The target was the ribonuclease VapC9 from Archaeoglobus fulgidus.

Target sequence: MEADRGRNNKVRCAVVDTNVLMYVYLNKADVVGQLREFGFSRFLITASVKRELEKLEMSLRGKEKVAARFALKLLEHFEVVETESEGDPSLIEAAEKYGCILITNDKELKRKAKQRGIPVGYLKEDKRVFVELLD

Starting minibinder sequence: NPIFEMMRDFLEFFKGEAQEFYDELKDLGDKEADRIYKDFNKAHADFKKKLEALEAKGDEKAIDDVRKLQKGAIQFQALAVDGLEEIIDAQ

Modelled complex:
């Protein structure tokens, strides 16, 4: 039996910034696979940020357009959640609401997440997932 | 287990992109483009065969092995797609 079922054990989840998902193609970085190795088995995106990526893909060209199309393909395997906020604030809102780690390389977004006690991770050298310790 | 469906989607995505780019190049007689596409298809068939075998096993070892296969597919197949796109840009 997975850890005493009478306890409040939760499946670990990650909210992944779509800019990080773009690096999967651009830098050949298996972000999702690495997160699974860390024990994260649920992947979330906000409806707001997914819509932003869809619009962005339409305006991109070349390698960036392919990267956005692949990120959207990846998002077909993510849980899409609704939020009160839009854009980057929606990622923090979702991570807090669902108790997820936030994966982003945006320094300001990491800082805001940490201020709210949200664990963070990022791509080191745009390829290797690193999870920051809280405490 | 959803990892098998995700990996299948990856293989289909890369195949579609590689084919789309190669279709622009195939009548130009570019030998490097032909080699990249040939090697891509050989690797794609190998990845697909390995995925089918792992899905048939379906145990925890197979699930772990699909994670390794996913890493390899992203690294190899995205690089091949980039190579074809770069040849198009050089035209």
């Amino acid at each position: 039996m997975e850890a005493d079922r009478g306890r409040n054990n939760k499946v670990r989840c990650a909210v992944v910034d779509t800019n990080v998902l773009m690096y999967v193609y651009l830098n050949k970085a298996d972000v999702v696979g690495q997160l699974r190795e860390f024990g994260f088995s649920r992947f979330l995106i906000t409806a707001s940020v997914k819509r932003e990526l869809e619009k962005l893909e339409m305006s991109l060209r070349g390698k960036e357009k392919v990267a956005a199309r692949f990120a959207l393909k990846l998002l077909e395997h993510f849980e899409v959640v609704e939020t009160e906020s839009e854009g980057d604030p929606s990622l923090i809102e979702a991570a807090e609401k669902y108790g997820c780690i936030l994966i982003t390389n945006d320094k300001e977004l990491k800082r805001k997440a940490k201020q709210r006690g949200i664990p963070v991770g990022y791509l080191k050298e745009d390829k290797r997932v690193f999870v920051e310790l809280l405490d | 287990n959803p990892i098998f469906e995700m990996m299948r989607d990856f293989l289909e995505f890369f195949k579609g992109e590689a084919q789309e780019f190669y279709d622009e190049l195939k009548d130009l007689g570019d030998k490097e483009a032909d080699r990249i596409y040939k090697d891509f298809n050989k690797a794609h068939a190998d990845f697909k065969k390995k995925l089918e075998a792992l899905e048939a096993k379906g145990d925890e070892k197979a699930i772990d092995d699909v994670r390794k296969l996913q890493k390899g597919a992203i690294q190899f197949q995205a690089l091949a797609v980039d190579g074809l796109e770069e040849i198009i840009d050089a035209q």

All structures and binding effects described here were predicted by computation, and none was measured.

The first round put glutamine in place of the binder's Asp9, leucine in place of Phe13 and tryptophan in place of Phe14. On the target, Asp9 had hydrogen-bonded to His77, Phe13 had covered Val66, Arg69, Phe70 and Lys73, and Phe14 had rested against Tyr25 and Phe70. The calculation strongly disfavored the combination and found no reliable binding arrangement. Reshaping two neighboring aromatic side chains may have spoiled the hydrophobic fit, although no single substitution could be blamed.

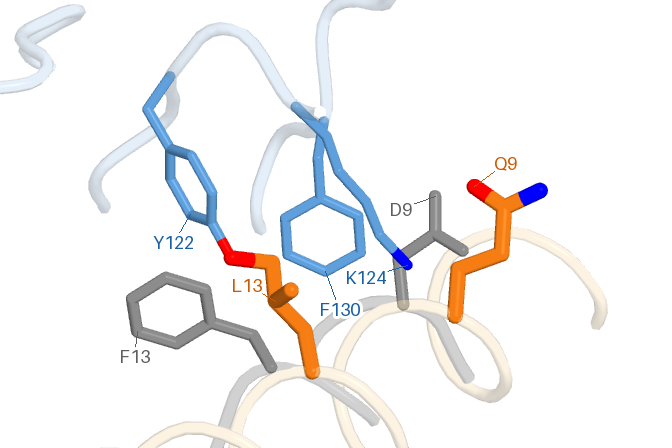
Leucine in place of Phe13 and glutamine in place of Asp9, with the old binder overlaid on the new pose, old side chains gray, new ones orange, and target Tyr122, Lys124 and Phe130 blue. Dashes in these pictures mark polar contacts in a single prediction; the description keeps to bonds found in a majority of the models.

Round two returned to the starting design with aspartate in place of Ile3, which had leaned on the target's Arg36. The modelled interaction got stronger, and this variant became the running best. Asp3 formed a salt bridge with that arginine, suggesting that a complementary charge served better here than a purely hydrophobic contact.

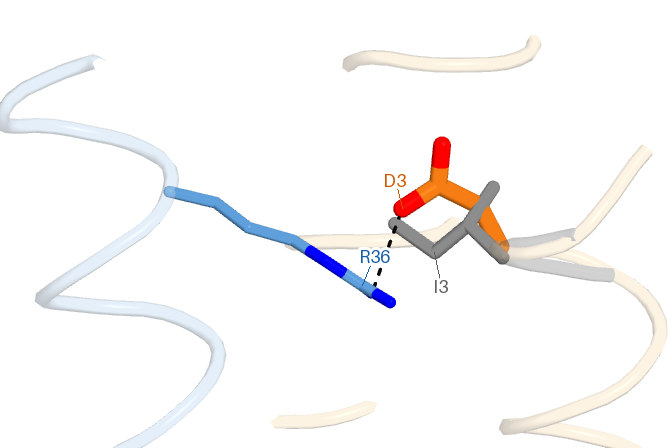
Aspartate in place of Ile3, beside target Arg36.

Next came aspartate in place of Pro2, a binder residue that had only grazed the same arginine. Predicted binding stayed about level, so proline was retained. Asp2 made a salt bridge to the target's Arg36 and a hydrogen bond to its His77. With Asp3 already pairing with the arginine, a second acid perhaps had little to add.

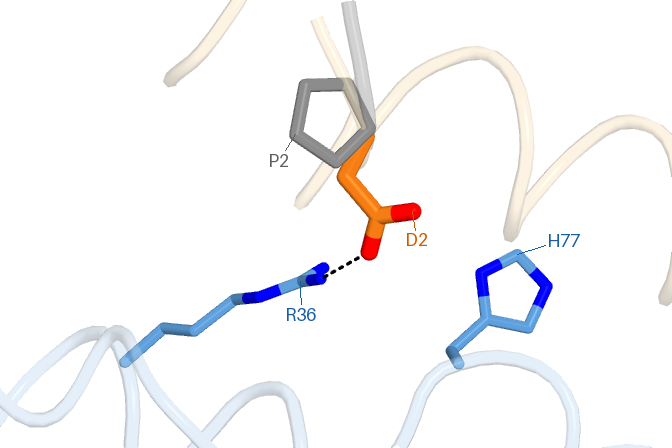
Aspartate in place of Pro2, with target Arg36 and His77.

Round four combined aspartate in place of Ala78 with valine in place of Asp82. Ala78 had nestled against the target's Tyr25 and Lys28, while Asp82 had hydrogen-bonded to that tyrosine and formed a salt bridge with that lysine. The pair was predicted to diminish binding greatly and was discarded. Asp78 took over a hydrogen bond to Tyr25 and Val82 touched the target's Lys63, but neither engaged Lys28. Pushing a charge into alanine's close-packed site may have been costly, though the two effects were not separated.

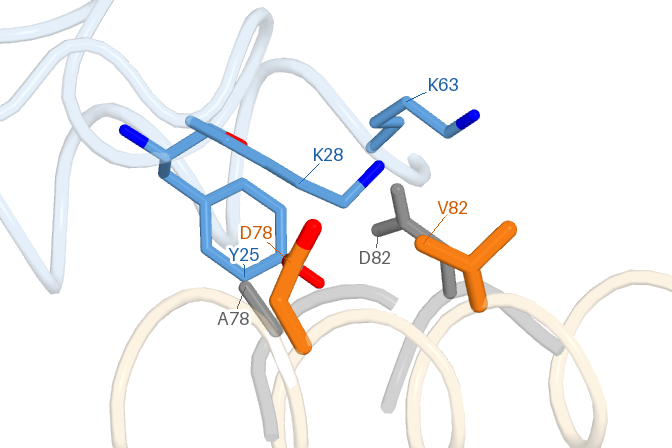
Valine in place of Asp82 and aspartate in place of Ala78, with target Tyr25, Lys28 and Lys63.

The fifth round tried leucine in place of Met6 and asparagine in place of Leu79. The methionine had reached the target's Val32, Arg36, Leu74 and His77, whereas Leu79 had scarcely met its Lys28. The modelled interaction got weaker, and neither substitution was kept. Leu6 retained only Val32 and His77 as partners, and Asn79 remained peripheral. A branched leucine possibly could not follow this surface as well as flexible methionine.

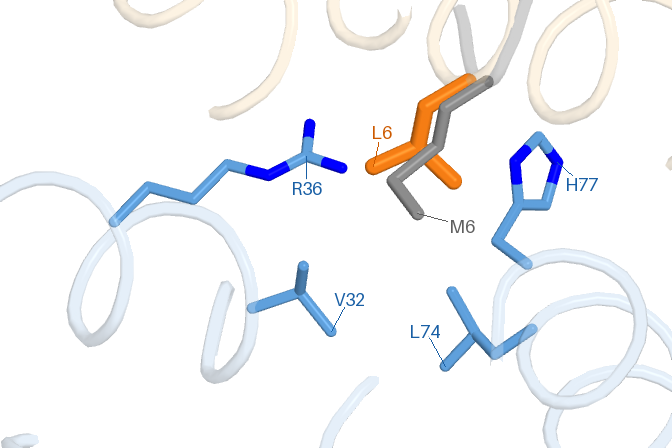
Leucine in place of Met6, among target Val32, Arg36, Leu74 and His77.

Round six brought isoleucine in place of Phe10, which had lain against the target's Phe70 and Leu74, and valine in place of Gln75, which had brushed its Lys28 and Lys127. The calculation favored this pair, and both joined Asp3 in the running best. Ile10 preserved both hydrophobic contacts with less bulk, while Val75 settled against Lys28. Lysine's long hydrocarbon stem offers a surface for nonpolar packing, so either substitution could have supplied the gain.

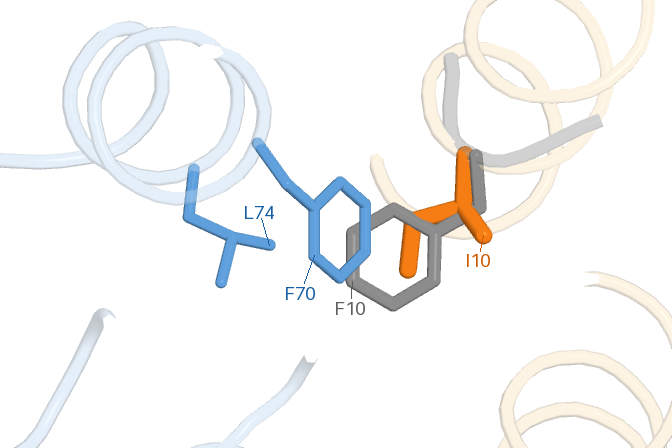
Isoleucine in place of Phe10, against target Phe70 and Leu74.

In round seven the binder received leucine in place of Glu85, previously in contact with the target's Gly62. The calculation was essentially indifferent, and the running best stood. Leu85 lay against the target's Lys63 instead, apparently trading one edge contact for another of similar worth.

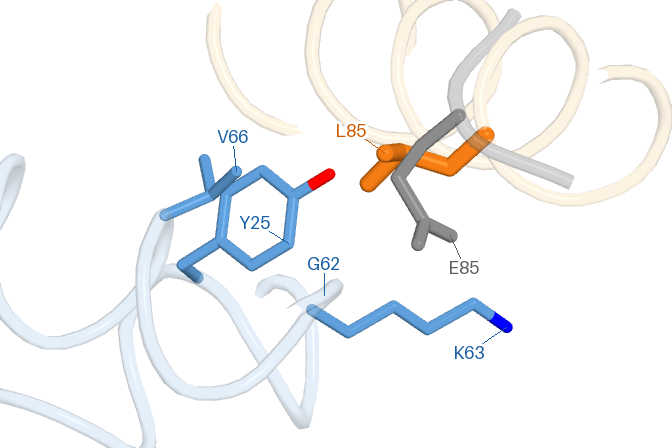
Leucine in place of Glu85, with target Tyr25, Gly62, Lys63 and Val66.

Serine in place of Lys71 followed. The lysine had touched the target's Asp30 and formed a salt bridge with its Glu37. The modelled interaction held about the same strength, and serine was not adopted. Ser71 hydrogen-bonded to Asp30, which may have offset the lost bridge, or the bridge may have been worth little to begin with.

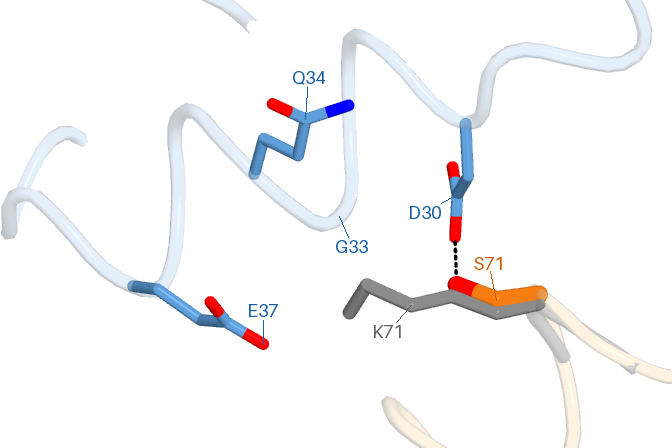
Serine in place of Lys71, near target Asp30, Gly33, Gln34 and Glu37.

Round nine put alanine in place of that same Lys71, along with glutamate in place of Asp89, which had no lasting contact with the target. Predicted binding hardly moved, leaving the running best unchanged. Ala71 only skimmed the target's Asp30, and Glu89 stayed out of the interface. Since alanine could replace neither polar interaction, position 71 seemed to contribute little.

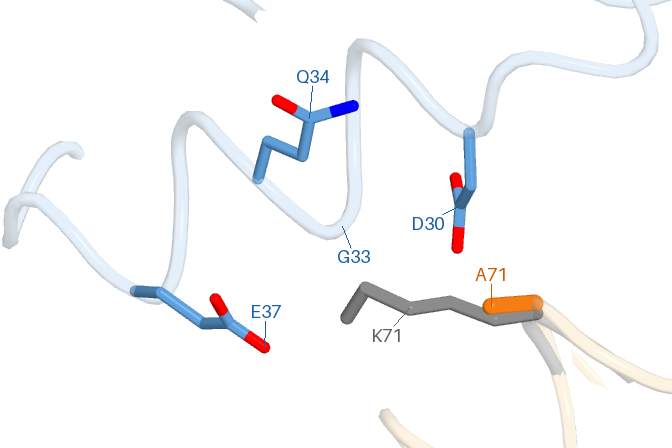
Alanine in place of Lys71, near target Asp30, Gly33, Gln34 and Glu37.

The tenth round introduced alanine in place of Asp9, aspartate in place of Glu17 and tyrosine in place of Ile74. On the target, these residues had respectively hydrogen-bonded to His77, paired with Arg69, and fitted against Val24, Asp30 and Phe70. The set was heavily disfavored by the calculation, which could no longer place the binder with confidence. Tyrosine may have been too large for the isoleucine's site, but disturbing the two polar contacts could also have mattered.

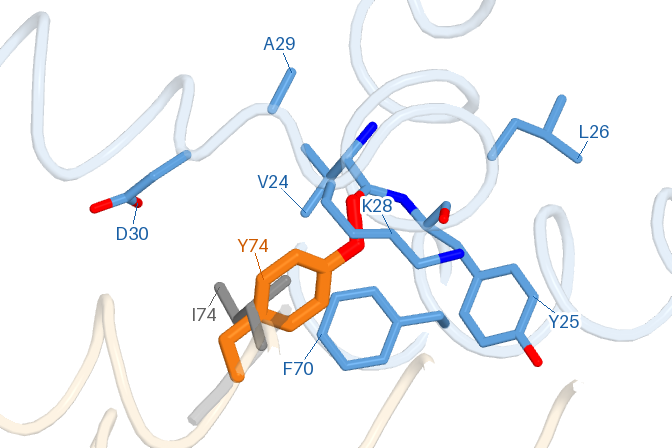
Tyrosine in place of Ile74, with nearby target residues including Val24, Asp30 and Phe70.

Round eleven tested serine in place of Asp82, whose side chain had a hydrogen bond to the target's Tyr25, a salt bridge to its Lys28 and contact with its Lys63. There was no appreciable change in predicted binding, and aspartate stayed. Ser82 kept only a backbone hydrogen bond to Tyr25. The aspartate's interactions perhaps only just repaid the cost of drawing its charge out of water.

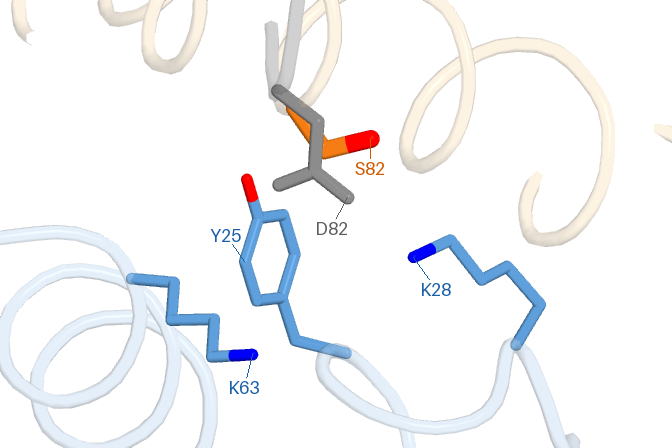
Serine in place of Asp82, with target Tyr25, Lys28 and Lys63.

Alanine in place of Leu51 was then paired with aspartate in place of Glu86. Leu51, on the binder's second helix, had made no consistent target contact, while Glu86 had formed a salt bridge with the target's Lys63. The calculation neither favored nor disfavored the variant, so it was set aside. Ala51 also stayed clear of the target, and Asp86 preserved the bridge, suggesting that either length of acid could serve.

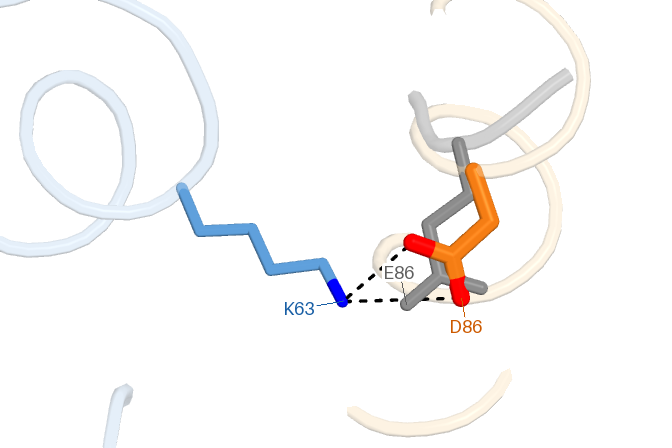
Aspartate in place of Glu86, beside target Lys63.

Round thirteen used tyrosine in place of Glu17, a salt-bridge partner of the target's Arg69, and methionine in place of Asp82, which had engaged its Tyr25, Lys28 and Lys63. The modelled interaction was about as strong as before, and neither was carried forward. Tyr17 lay against the target's Val66 and hydrogen-bonded to Arg69, while Met82 met its Tyr25 and Leu26. New packing plausibly balanced the lost salt bridges, including one from the binder's Glu20.

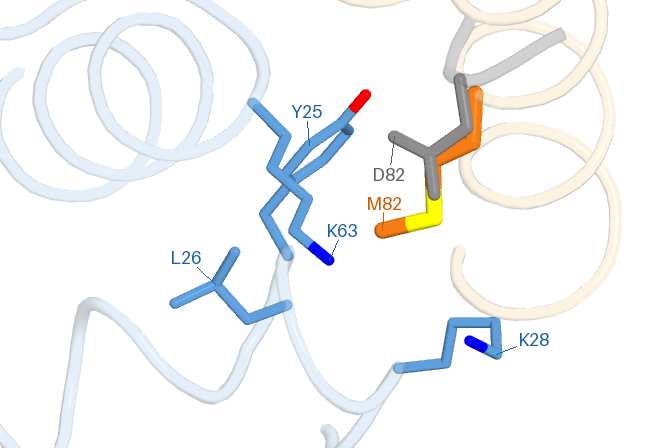
Methionine in place of Asp82, with target Tyr25, Leu26, Lys28 and Lys63.

The fourteenth round put glutamine in place of Asp3, tryptophan in place of Phe13 and arginine in place of Leu79. On the target, Asp3 had paired with Arg36, Phe13 had spanned Val66, Arg69, Phe70 and Lys73, and Leu79 had touched Lys28. Together they left predicted binding roughly unchanged, and the running best remained. Gln3 touched Arg36 without a salt bridge, Trp13 kept all its predecessor's partners except Val66, and Arg79 hardly reached Lys28. The contacts did not explain why these losses cost so little.

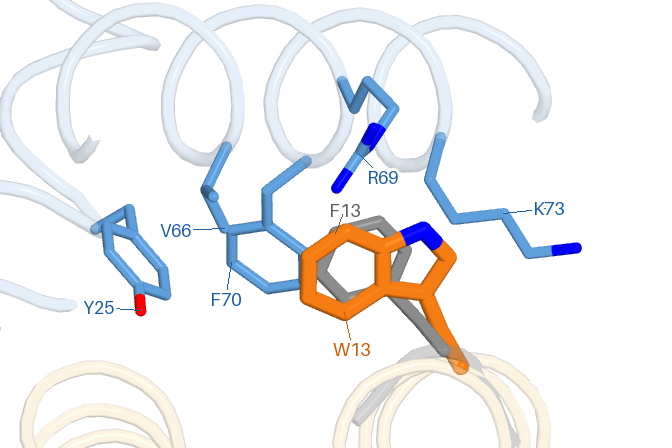
Tryptophan in place of Phe13, with target Tyr25, Val66, Arg69, Phe70 and Lys73.

Round fifteen combined threonine in place of Met6, isoleucine in place of Phe14 and tryptophan in place of Asp82. Met6 had contacted the target's Val32, Arg36 and His77, Phe14 its Tyr25 and Phe70, and Asp82 its Tyr25, Lys28 and Lys63. The trio was predicted to diminish binding sharply, and no trustworthy model of the complex emerged. Because position 82 had tolerated serine and methionine, shortening the two hydrophobic side chains seemed the likelier cause, though tryptophan's bulk could not be excluded.

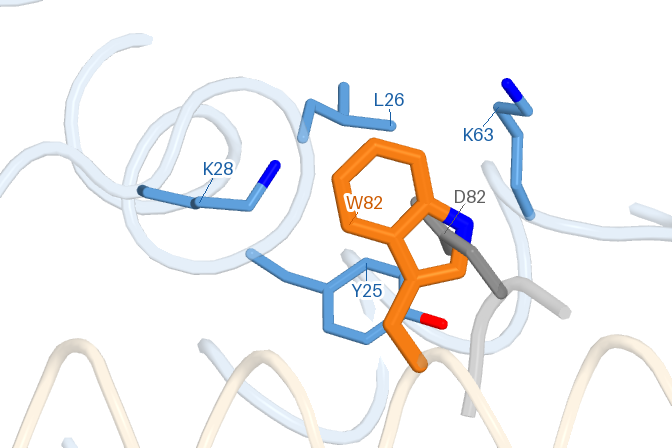
Tryptophan in place of Asp82, with target Tyr25, Leu26, Lys28 and Lys63.

Round sixteen put asparagine in place of the same Met6, and leucine in place of Phe21, which had rested on the target's Val66. The modelled interaction got much weaker, and both were dropped. Asn6 reached only the target's His77, with a hydrogen bond, and Leu21 had no stable partner. The binder's Asp3 also lost its salt bridge, and Ile10 parted from the target's Leu74. Reduced hydrophobic coverage at both ends of the first helix probably loosened its fit.

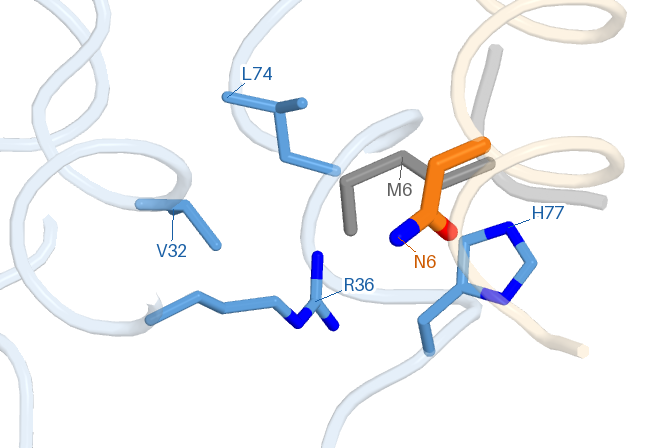
Asparagine in place of Met6, among target Val32, Arg36, Leu74 and His77.

Round seventeen brought alanine in place of Glu5, alanine in place of Lys71 and leucine in place of Glu85. On the target, Glu5 had grazed His77, Lys71 had engaged Asp30 and Glu37, and Glu85 had touched Gly62. The combination was predicted to boost binding slightly and became the running best. Both alanines made only glancing contact, and Leu85 lay along the target's Lys63. Alanine's preference for helices may have helped, but the contacts did not single out a cause.

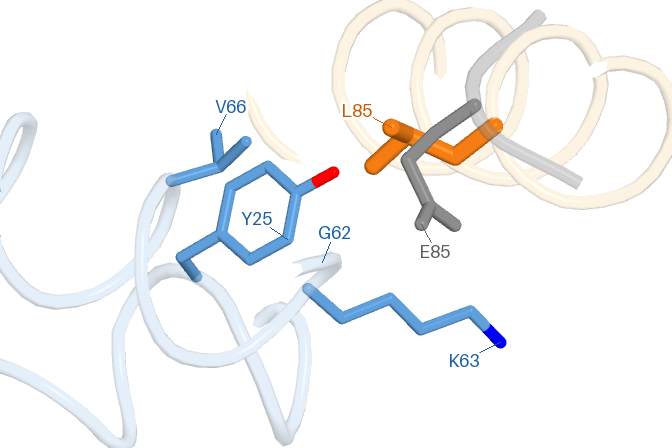
Leucine in place of Glu85, near target Tyr25, Gly62, Lys63 and Val66.

Round eighteen tried glutamate in place of Pro2, which had brushed the target's Arg36, with methionine in place of Ala78, which had sat against its Tyr25 and Lys28. The calculation disfavored the pair. Glu2 hydrogen-bonded to the target's His77, and Met78 additionally reached its Val24 and Phe70, but the binder's Asp3, Met6 and Gln70 lost some packing. As an acid at position 2 had earlier been neutral, the larger residue at 78 may have wedged the surfaces apart.

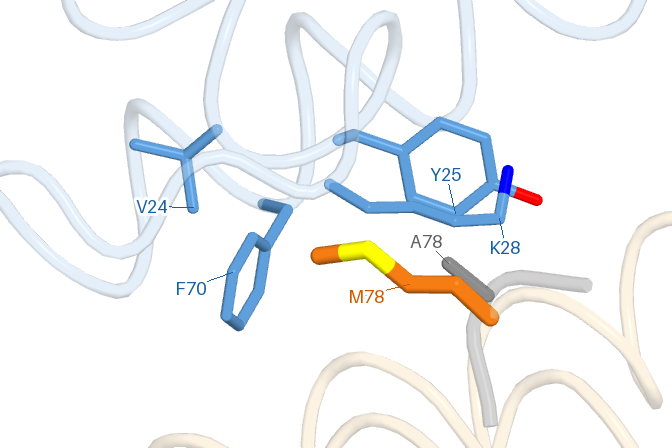
Methionine in place of Ala78, with target Val24, Tyr25, Lys28 and Phe70.

The best design overall came from round seventeen and carried Asp3, Ala5, Ile10, Ala71, Val75 and Leu85. Its modelled interaction was far stronger than that of the starting design, and its interface was predicted with confidence.

Final sequence: NPDFAMMRDILEFFKGEAQEFYDELKDLGDKEADRIYKDFNKAHADFKKKLEALEAKGDEKAIDDVRKLQAGAIVFQALAVDGLLEIIDAQ

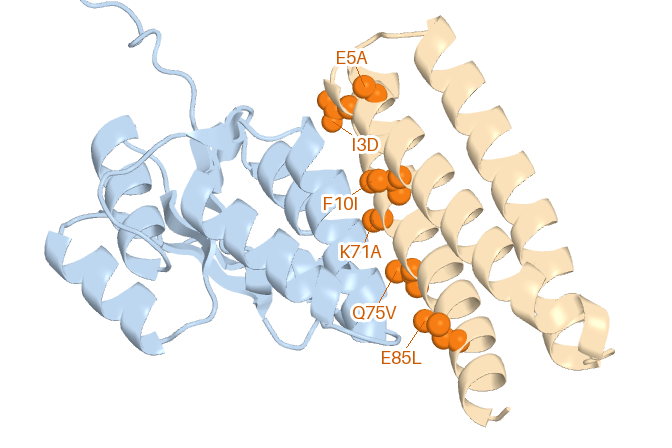
The whole final complex, with the target pale blue, the binder pale orange and side chains that differ from the start as orange spheres.

The predictions favored a binder whose first and third helices laid hydrophobic side chains over the target's Tyr25, Val66, Phe70 and Leu74. That meant flexible methionine at binder position 6, isoleucine at 10 and 74, aromatic rings at 13, 14 and 21, and a small alanine at 78, with valine at 75 against the target's Lys28. Most of these preferences were inferred from grouped substitutions. The clearest single gain came from an acid at position 3, facing the target's Arg36.

Around this core, the binder's Asp9 hydrogen-bonded to the target's His77, Glu17 and Glu20 paired with its Arg69, and Glu86 with its Lys63, while binder positions 71, 82 and 85 accepted varied chemistry. The calculations argued against combinations that shortened Met6 or made it polar, replaced the rings at 13, 14 or 21 with aliphatic side chains, enlarged Ile74, or brought bulk or charge to position 78.